Researcher: The target is the protein component of ribonuclease P from Gammaproteobacteria: MPCAYTRQKRLTKTGEFNRVFLARNRIQDRLFSLVYAISDQERARLGLAIAKKNLRRAVDRNRVKRLTRESFRQSWGDLPALDIVVLAKKEVRLASNKQIFQSLESFWQKLMGK

The starting nanobody, numbered sequentially along its chain, is: QVQLQESGGGLVQPGGSLRLSCAASGFTVSSYDMNWVRQAPGEGREWVSSIDSKGGSTYYADSVKGRFTIARDNVKNTLYLLMDSLKSDDTAVYYCARISYAGGDPENYSISWGQGTQVTVSS

Modelled complex:
Amino acid sequence: MPCAYTRQKRLTKTGEFNRVFLARNRIQDRLFSLVYAISDQERARLGLAIAKKNLRRAVDRNRVKRLTRESFRQSWGDLPALDIVVLAKKEVRLASNKQIFQSLESFWQKLMGK
Amino acid sequence: QVQLQESGGGLVQPGGSLRLSCAASGFTVSSYDMNWVRQAPGEGREWVSSIDSKGGSTYYADSVKGRFTIARDNVKNTLYLLMDSLKSDDTAVYYCARISYAGGDPENYSISWGQGTQVTVSS
Repeated sequence: MPCAYTRQKRLTKTGEFNRVFLARNRIQDRLFSLVYAISDQERARLGLAIAKKNLRRAVDRNRVKRLTRESFRQSWGDLPALDIVVLAKKEVRLASNKQIFQSLESFWQKLMGK
Repeated sequence: QVQLQESGGGLVQPGGSLRLSCAASGFTVSSYDMNWVRQAPGEGREWVSSIDSKGGSTYYADSVKGRFTIARDNVKNTLYLLMDSLKSDDTAVYYCARISYAGGDPENYSISWGQGTQVTVSS
């Protein structure tokens, strides 16, 4: 249960996203861009920005959402208290599940200071 | 060309009030999420408040809830921050900001900033 992706672990409100974007902390690779800010909560939260223009098929968007949430869930206990928005680039459509997990894990390690 | 011009800052005593204005040109304020951000001396920028493009929902940092009100005037194309019960901790340069991702493409997000207006709360 503590690793579950719950509503308390989600960024959903416009103001929460705007606060993160306006902090201007950004890391990225070929598949994703992540923006983040120090959270006003005790633990990390995840927001997803999977634009239709980058992934036109719903099946592709749902796959990326599921993989991102699962990767975050697995790292959640070790992440610092950051609010994190994950933005998918169009290149993610052709990436394998393994490539997506490897990319996301690299990001979590960077955010942990590793 | 997108331009944002803040005004209304000044020197005020603790407990006082100010209204900041941000006149916008080159875009319609009601079409974007609009924000106030402040920067105190020697500090990073701190988000203060947002008003979203749909419905006009408003959001505030905990440090200003109950004291500050964000509003917009679509006829004048102007964003406002009404500041009440000012404290010395509110001393900062205040910026209005437009985020361009609103309703669109987070991959292409960008932030347009004004020049800022100084607010000083001092006895």

Modeller: All structures and binding outcomes here are computed rather than measured.

Researcher: The binder's D52 rests against the target's T14, and its Y109 against the target's F21. How does predicted affinity change with D52H and Y109L?

Modeller: It falls, so the starting design stays as the baseline, the best so far on which each mutant is built. No reliable pose emerges. Leucine may cover F21 less well than an aromatic ring, but either mutation could be responsible.

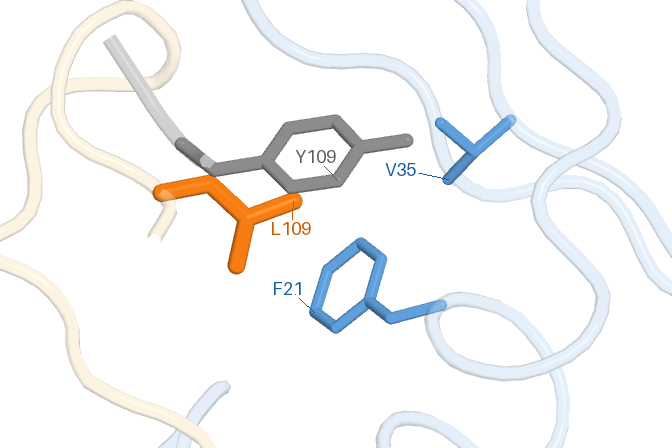
Y109L near the target's F21 and V35, with the old side chain gray, the new one orange and target residues blue. The close-ups each come from a single predicted structure, whose polar contacts are dashed; the text counts only contacts that most of the models share.

Researcher: The binder's N35 hydrogen-bonds to the target's N18 and touches its L22. Would you expect weaker binding from N35L, paired with D52K beside the target's T14?

Modeller: Yes, much weaker binding is expected. The binder cannot be placed with confidence, though leucine's side chain could not keep that hydrogen bond in any pose, which may contribute.

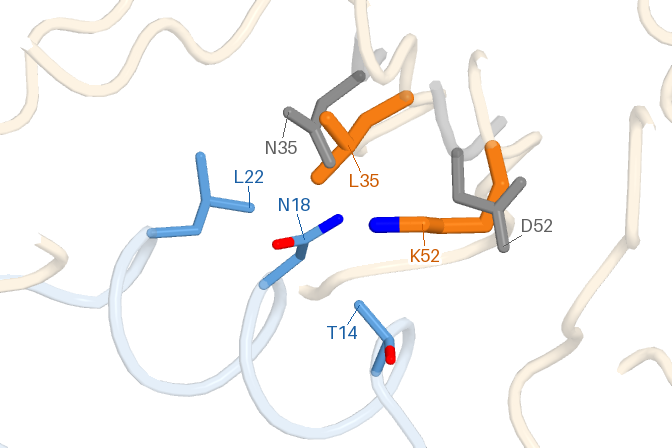
N35L and D52K with the target's T14, N18 and L22.

Researcher: The binder's I111 lies against the target's L22 and R24. Where does I111E land when combined with Y109W, at the contact with the target's F21?

Modeller: Far below the baseline in predicted binding, with no trustworthy pose. A charge beside the hydrophobic L22 could be costly, as could tryptophan's bulk.

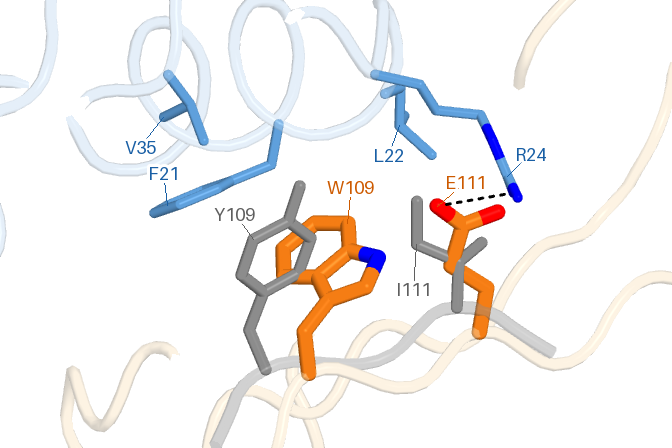
I111E and Y109W with the target's F21, L22 and R24.

Researcher: In the binder's CDR3 loop, I99 touches the target's N18 and L22, and D105 touches the target's K53. Is binding better with I99M and D105Q?

Modeller: No, it is predicted to be worse. M99 adds contact with the target's F21, but Q105 has no steady partner and the binder shifts. Its D33 gains a hydrogen bond to N18 while its N35 loses one, and its Y59 leaves the target's K13 and T14. The rearrangement seems to cost more than it gains.

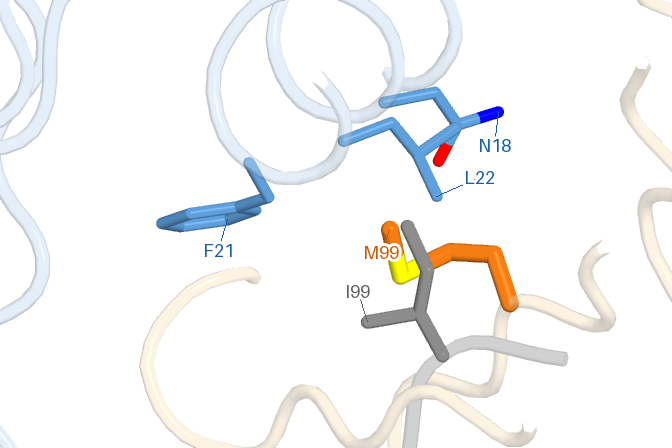
I99M with the target's N18, F21 and L22.

Researcher: The binder's Y101 hydrogen-bonds to the target's N18 and leans on its F21. What happens to predicted affinity with Y101F plus D105N, at the contact with the target's K53?

Modeller: It rises sharply, and both mutations enter the baseline. F101 gives up the hydrogen bond but stays against F21. N105 hydrogen-bonds to the target's N54, and the binder's E107 gains a backbone hydrogen bond to the target's R26. The loop may be better seated, though neither mutation can be credited alone.

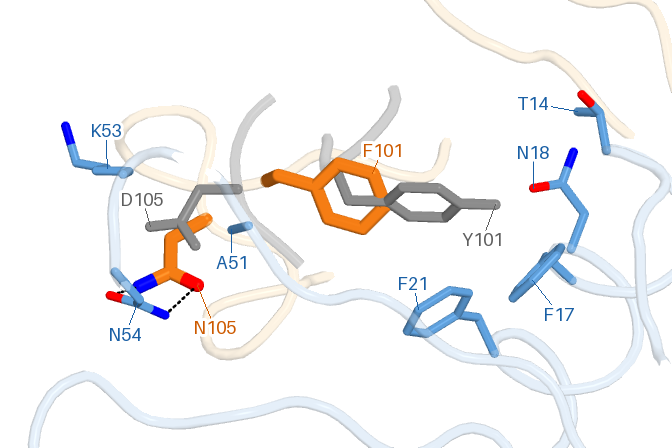
D105N and Y101F with the target's N18, F21, K53 and N54.

Researcher: The binder's G103 now makes a backbone hydrogen bond to the target's K53, and I111 still meets the target's L22 and R24. Should G103W with I111Y weaken binding?

Modeller: Yes, a large loss is predicted. Without a dependable pose, crowding by the two larger side chains is only a guess.

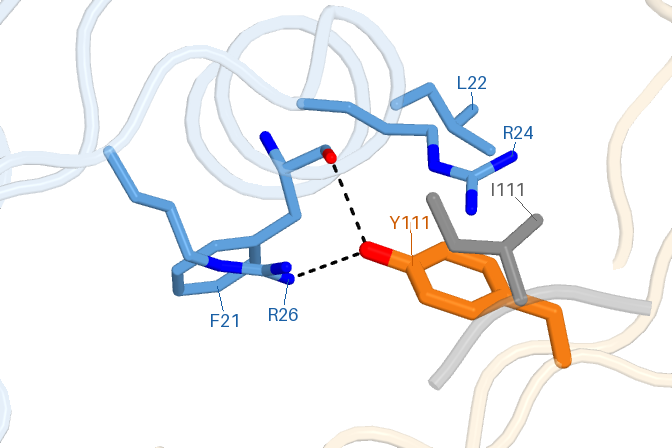
I111Y with the target's F21, L22, R24 and R26.

Researcher: The binder's Y59 lies along the target's K13, T14 and G15. How does Y59F compare when paired with N35L, which replaces a hydrogen-bond partner of the target's N18?

Modeller: Its predicted binding is far below the baseline's. F59 keeps the same neighbours, while L35 touches the target's N18 and L22 without the bond. The binder's I99 loses L22, though other contacts form elsewhere. Leaving N18's amide short of a polar partner is a plausible cause.

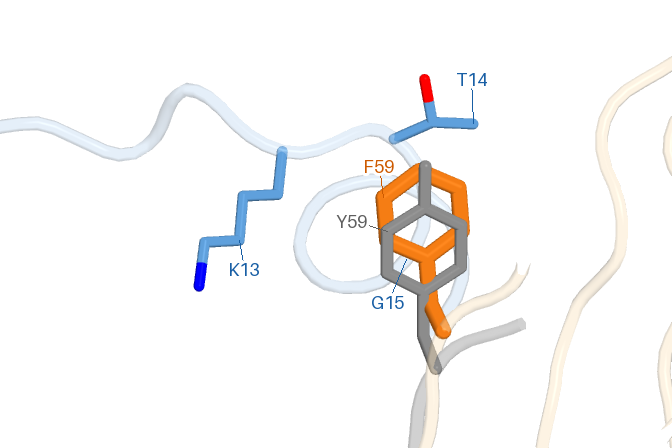
Y59F with the target's K13, T14 and G15.

Researcher: The binder's S50 also hydrogen-bonds to the target's N18. Does binding improve with S50Y plus G103D, at the backbone bond to the target's K53?

Modeller: No, it is modelled as much worse. Y50 presses against the target's T14, G15 and N18, and D103 touches K53, but both hydrogen bonds disappear. The binder's N35 also loses its bond, and its W47 and Y59 lose contacts. Tyrosine probably needs more room than serine's site offers.

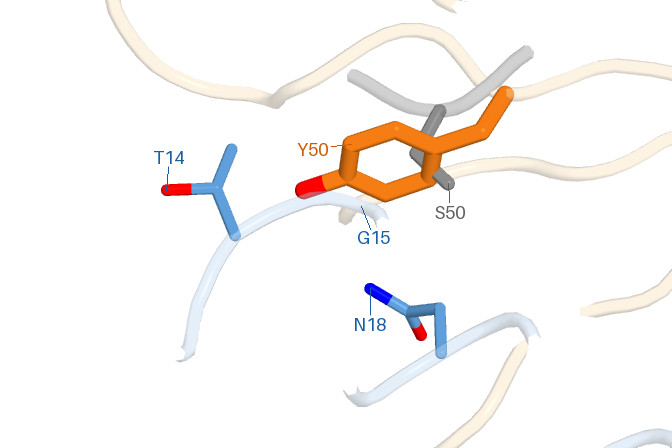
S50Y with the target's T14, G15 and N18.

Researcher: Y59Q replaces the ring along the target's K13 to G15, and I99K replaces the isoleucine against its N18 and L22. Describe their joint effect on predicted affinity.

Modeller: It drops steeply, even though Q59 hydrogen-bonds to the G15 backbone and K99 to N18. Q59 no longer touches T14, nor K99 L22. The new bonds may not repay the lost packing and the cost of partly burying a charge.

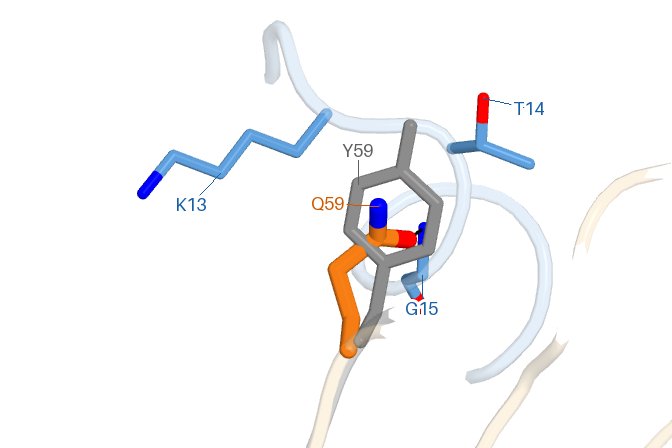
Y59Q with the target's K13, T14 and G15.

Researcher: The binder's E107 forms a salt bridge with the target's K89 and a backbone bond to its R26, while N105 bonds to the target's N54. Would you anticipate weaker binding with N105D and E107A?

Modeller: Yes, weaker binding is predicted. Both hydrogen bonds survive, but alanine neither pairs with K89 nor touches it, which likely accounts for the loss.

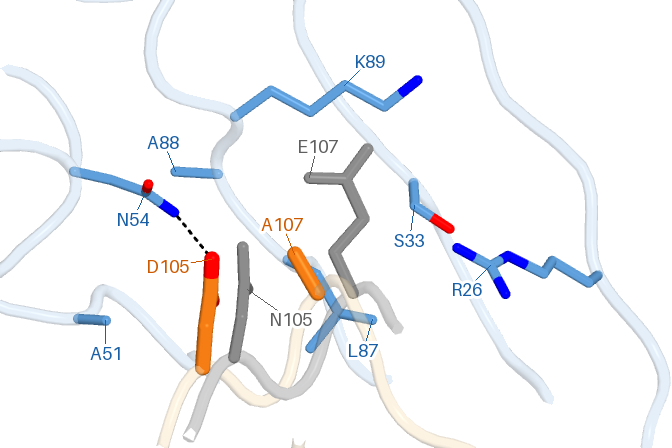
E107A and N105D with the target's R26, N54, L87 and K89.

Researcher: At those same contacts with the target's N54, R26 and K89, where does N105D with E107V land?

Modeller: Above the baseline in predicted binding, so both mutations are carried forward. The hydrogen bonds persist, V107 nestles against the target's L87 and K89, and the binder's P106 also meets L87. Only position 107 differs from the previous mutant, so valine is favored over alanine. Its branched hydrophobic side chain appears to make up for the missing salt bridge. The effect of N105D itself is unresolved.

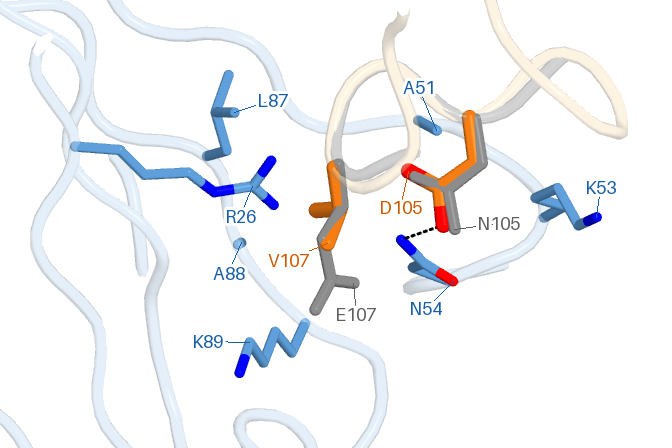
E107V and N105D with the target's R26, N54, L87 and K89.

Researcher: The binder's G104 only grazes the target's A51. Is binding better with G104H plus I111F, at the contact with the target's L22 and R24?

Modeller: No, it is predicted to be far worse. H104 still only grazes A51, and F111 adds the target's F21 to its neighbours. Those local contacts don't explain the drop, but the binder's S50 loses its bond to the target's N18, which may matter.

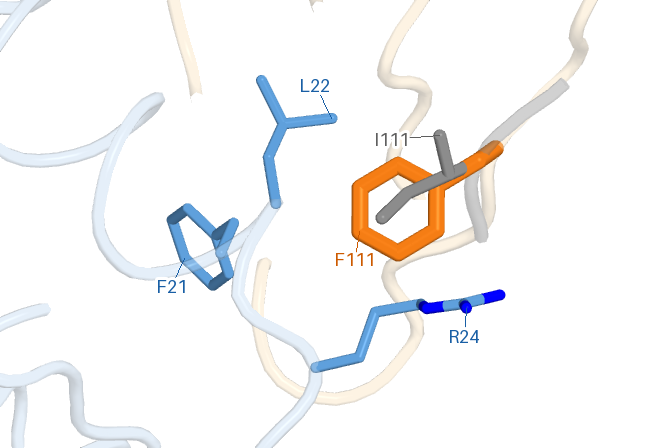
I111F with the target's F21, L22 and R24.

Researcher: The binder's P106 sits on the target's A49 and L87, and N35 still bonds to the target's N18. How does predicted affinity respond to N35L with P106Y?

Modeller: It falls a long way. L35 again lacks the bond, and Y106 leaves L87 to lie along the target's A49, I50 and A51. Losing proline's rigidity may hurt, but every mutant containing N35L has fared badly, so P106Y's share is unclear.

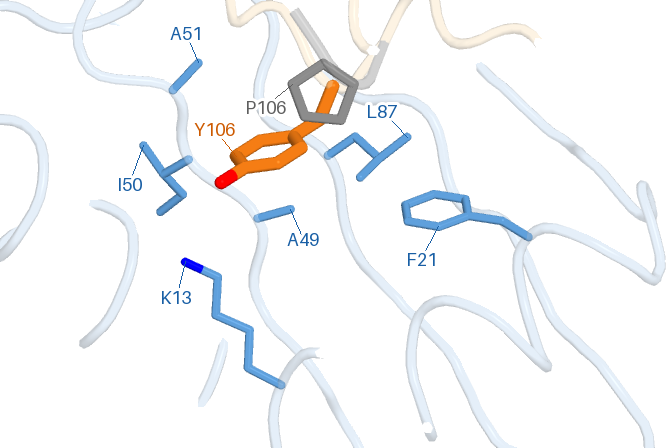
P106Y with the target's A49, I50, A51 and L87.

Researcher: The binder's D33 just brushes the target's T14 and N18. Should binding weaken with D33T plus P106M, replacing the proline on the target's A49 and L87?

Modeller: Yes, much weaker binding is expected. T33 remains marginal, while M106 keeps A49 but trades L87 for the target's F21. This suggests that proline's compact ring helps fit the loop here, though D33T may contribute to the loss.

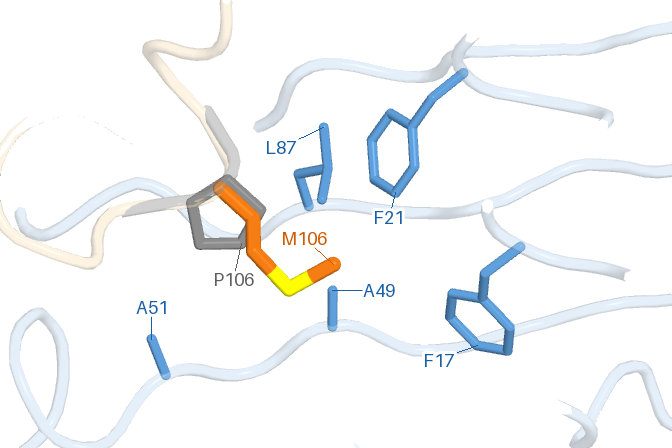
P106M with the target's F21, A49 and L87.

Researcher: Where does a mutant land with G103Q, at the backbone bond to the target's K53, and I111Y, against its L22 and R24?

Modeller: Far below the baseline in modelled affinity. Q103 keeps the backbone bond and adds a hydrogen bond to K53, while Y111 bonds to R24 but leaves L22. The binder's R45 also comes close to the like-charged R24. Lost hydrophobic contact and repulsion could outweigh the added bonds.

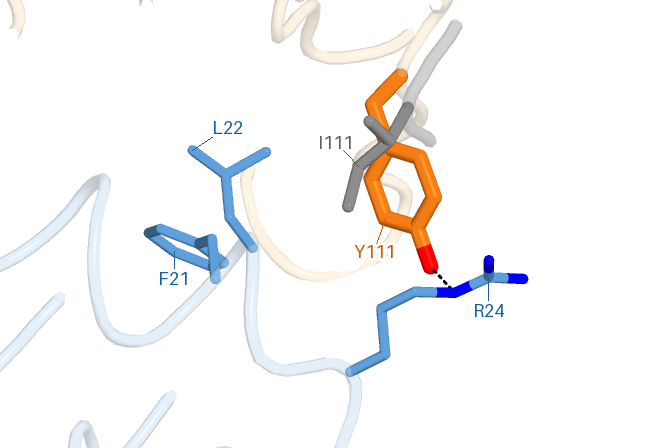
I111Y with the target's F21, L22 and R24.

Researcher: The binder's F101 rests on the target's F21, and D105 bonds to the target's N54. Do F101Y and D105V give better binding?

Modeller: No, the prediction is worse. Y101 keeps F21 without recovering its original bond to the target's N18. V105 touches the target's K53 but cannot bond to N54, and the binder's P106 slips off the target's L87. Position 105 may need a short polar side chain.

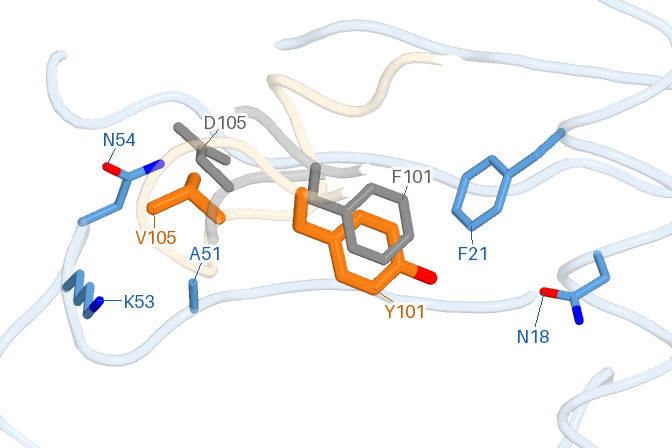
D105V and F101Y with the target's N18, F21, K53 and N54.

Researcher: The binder's V107 touches the target's L87 and K89 and makes the backbone bond to its R26. What does predicted affinity do with V107L plus I111P, at the contact with the target's L22 and R24?

Modeller: It falls. L107 keeps the packing but loses the bond, and P111 hardly reaches L22. The longer leucine may displace the backbone, or the lost packing at 111 may be responsible.

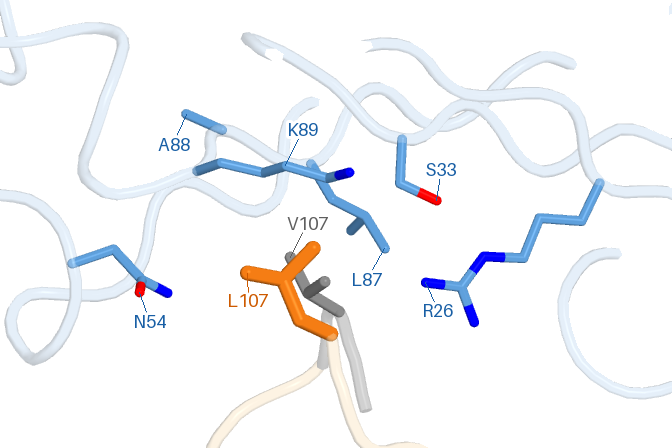
V107L with the target's R26, L87 and K89.

Researcher: The binder's Y109 now spans the target's F21, R26 and V35. Would you expect weaker binding from Y109H with V107A, at the contact with the target's R26, L87 and K89?

Modeller: Yes, a large loss is expected. A107 loses the backbone bond and only skims the target's N54 and L87, while H109 retains just F21. The binder's S50 also loses its bond to the target's N18. Shrinking both side chains probably loosens the loop's hold.

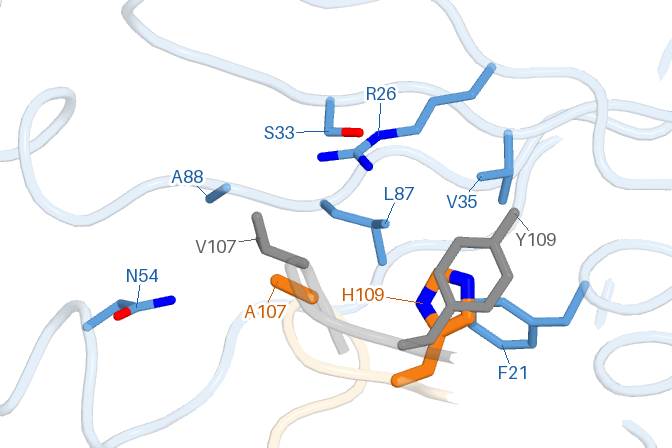
V107A and Y109H with the target's F21, R26, V35 and L87.

Researcher: Which design is best overall?

Modeller: The one carrying Y101F and E107V, with position 105 back at its original aspartate. It is predicted to bind far better than the start, with a confidently modelled interface. Its sequence is: QVQLQESGGGLVQPGGSLRLSCAASGFTVSSYDMNWVRQAPGEGREWVSSIDSKGGSTYYADSVKGRFTIARDNVKNTLYLLMDSLKSDDTAVYYCARISFAGGDPVNYSISWGQGTQVTVSS

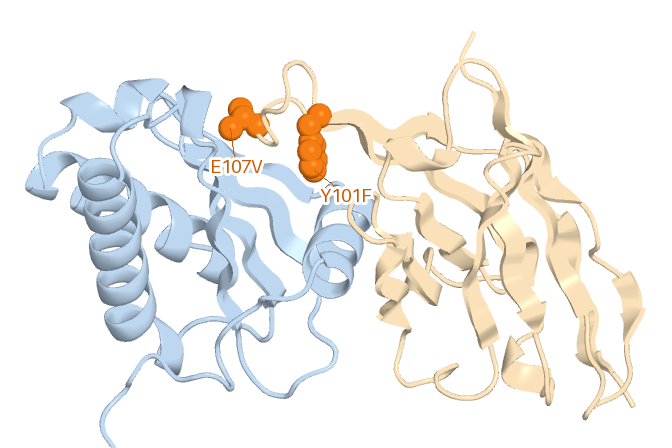
The final complex, with the target pale blue, the binder pale orange and the side chains changed by Y101F and E107V as orange spheres.

Researcher: What does this target want from a binder?

Modeller: The predictions favor small polar partners for the target's N18, supplied by the binder's N35 and S50. They favor hydrophobic cover for the target's neighbouring F21 and L22, from the binder's I99, F101, Y109, I111 and W113. The binder's aromatic W47 and Y59 extend the interface around the target's G15.

Along CDR3, they favor glycine at 103 with its backbone bond to the target's K53, and aspartate or asparagine at 105 for the target's N54. Proline at 106 and valine at 107 give compact packing on the target's L87 while preserving the backbone bond to its R26.

Because the mutations come in pairs, most single-position lessons are tentative. Still, the predictions argue against removing the hydrogen bonds at 35 and 50, enlarging the loop's glycines, replacing P106 or Y109, and putting charges at 99 or 111 or an aromatic ring at 111. They also disfavor gaining hydrogen bonds at the expense of packing on the target's L22.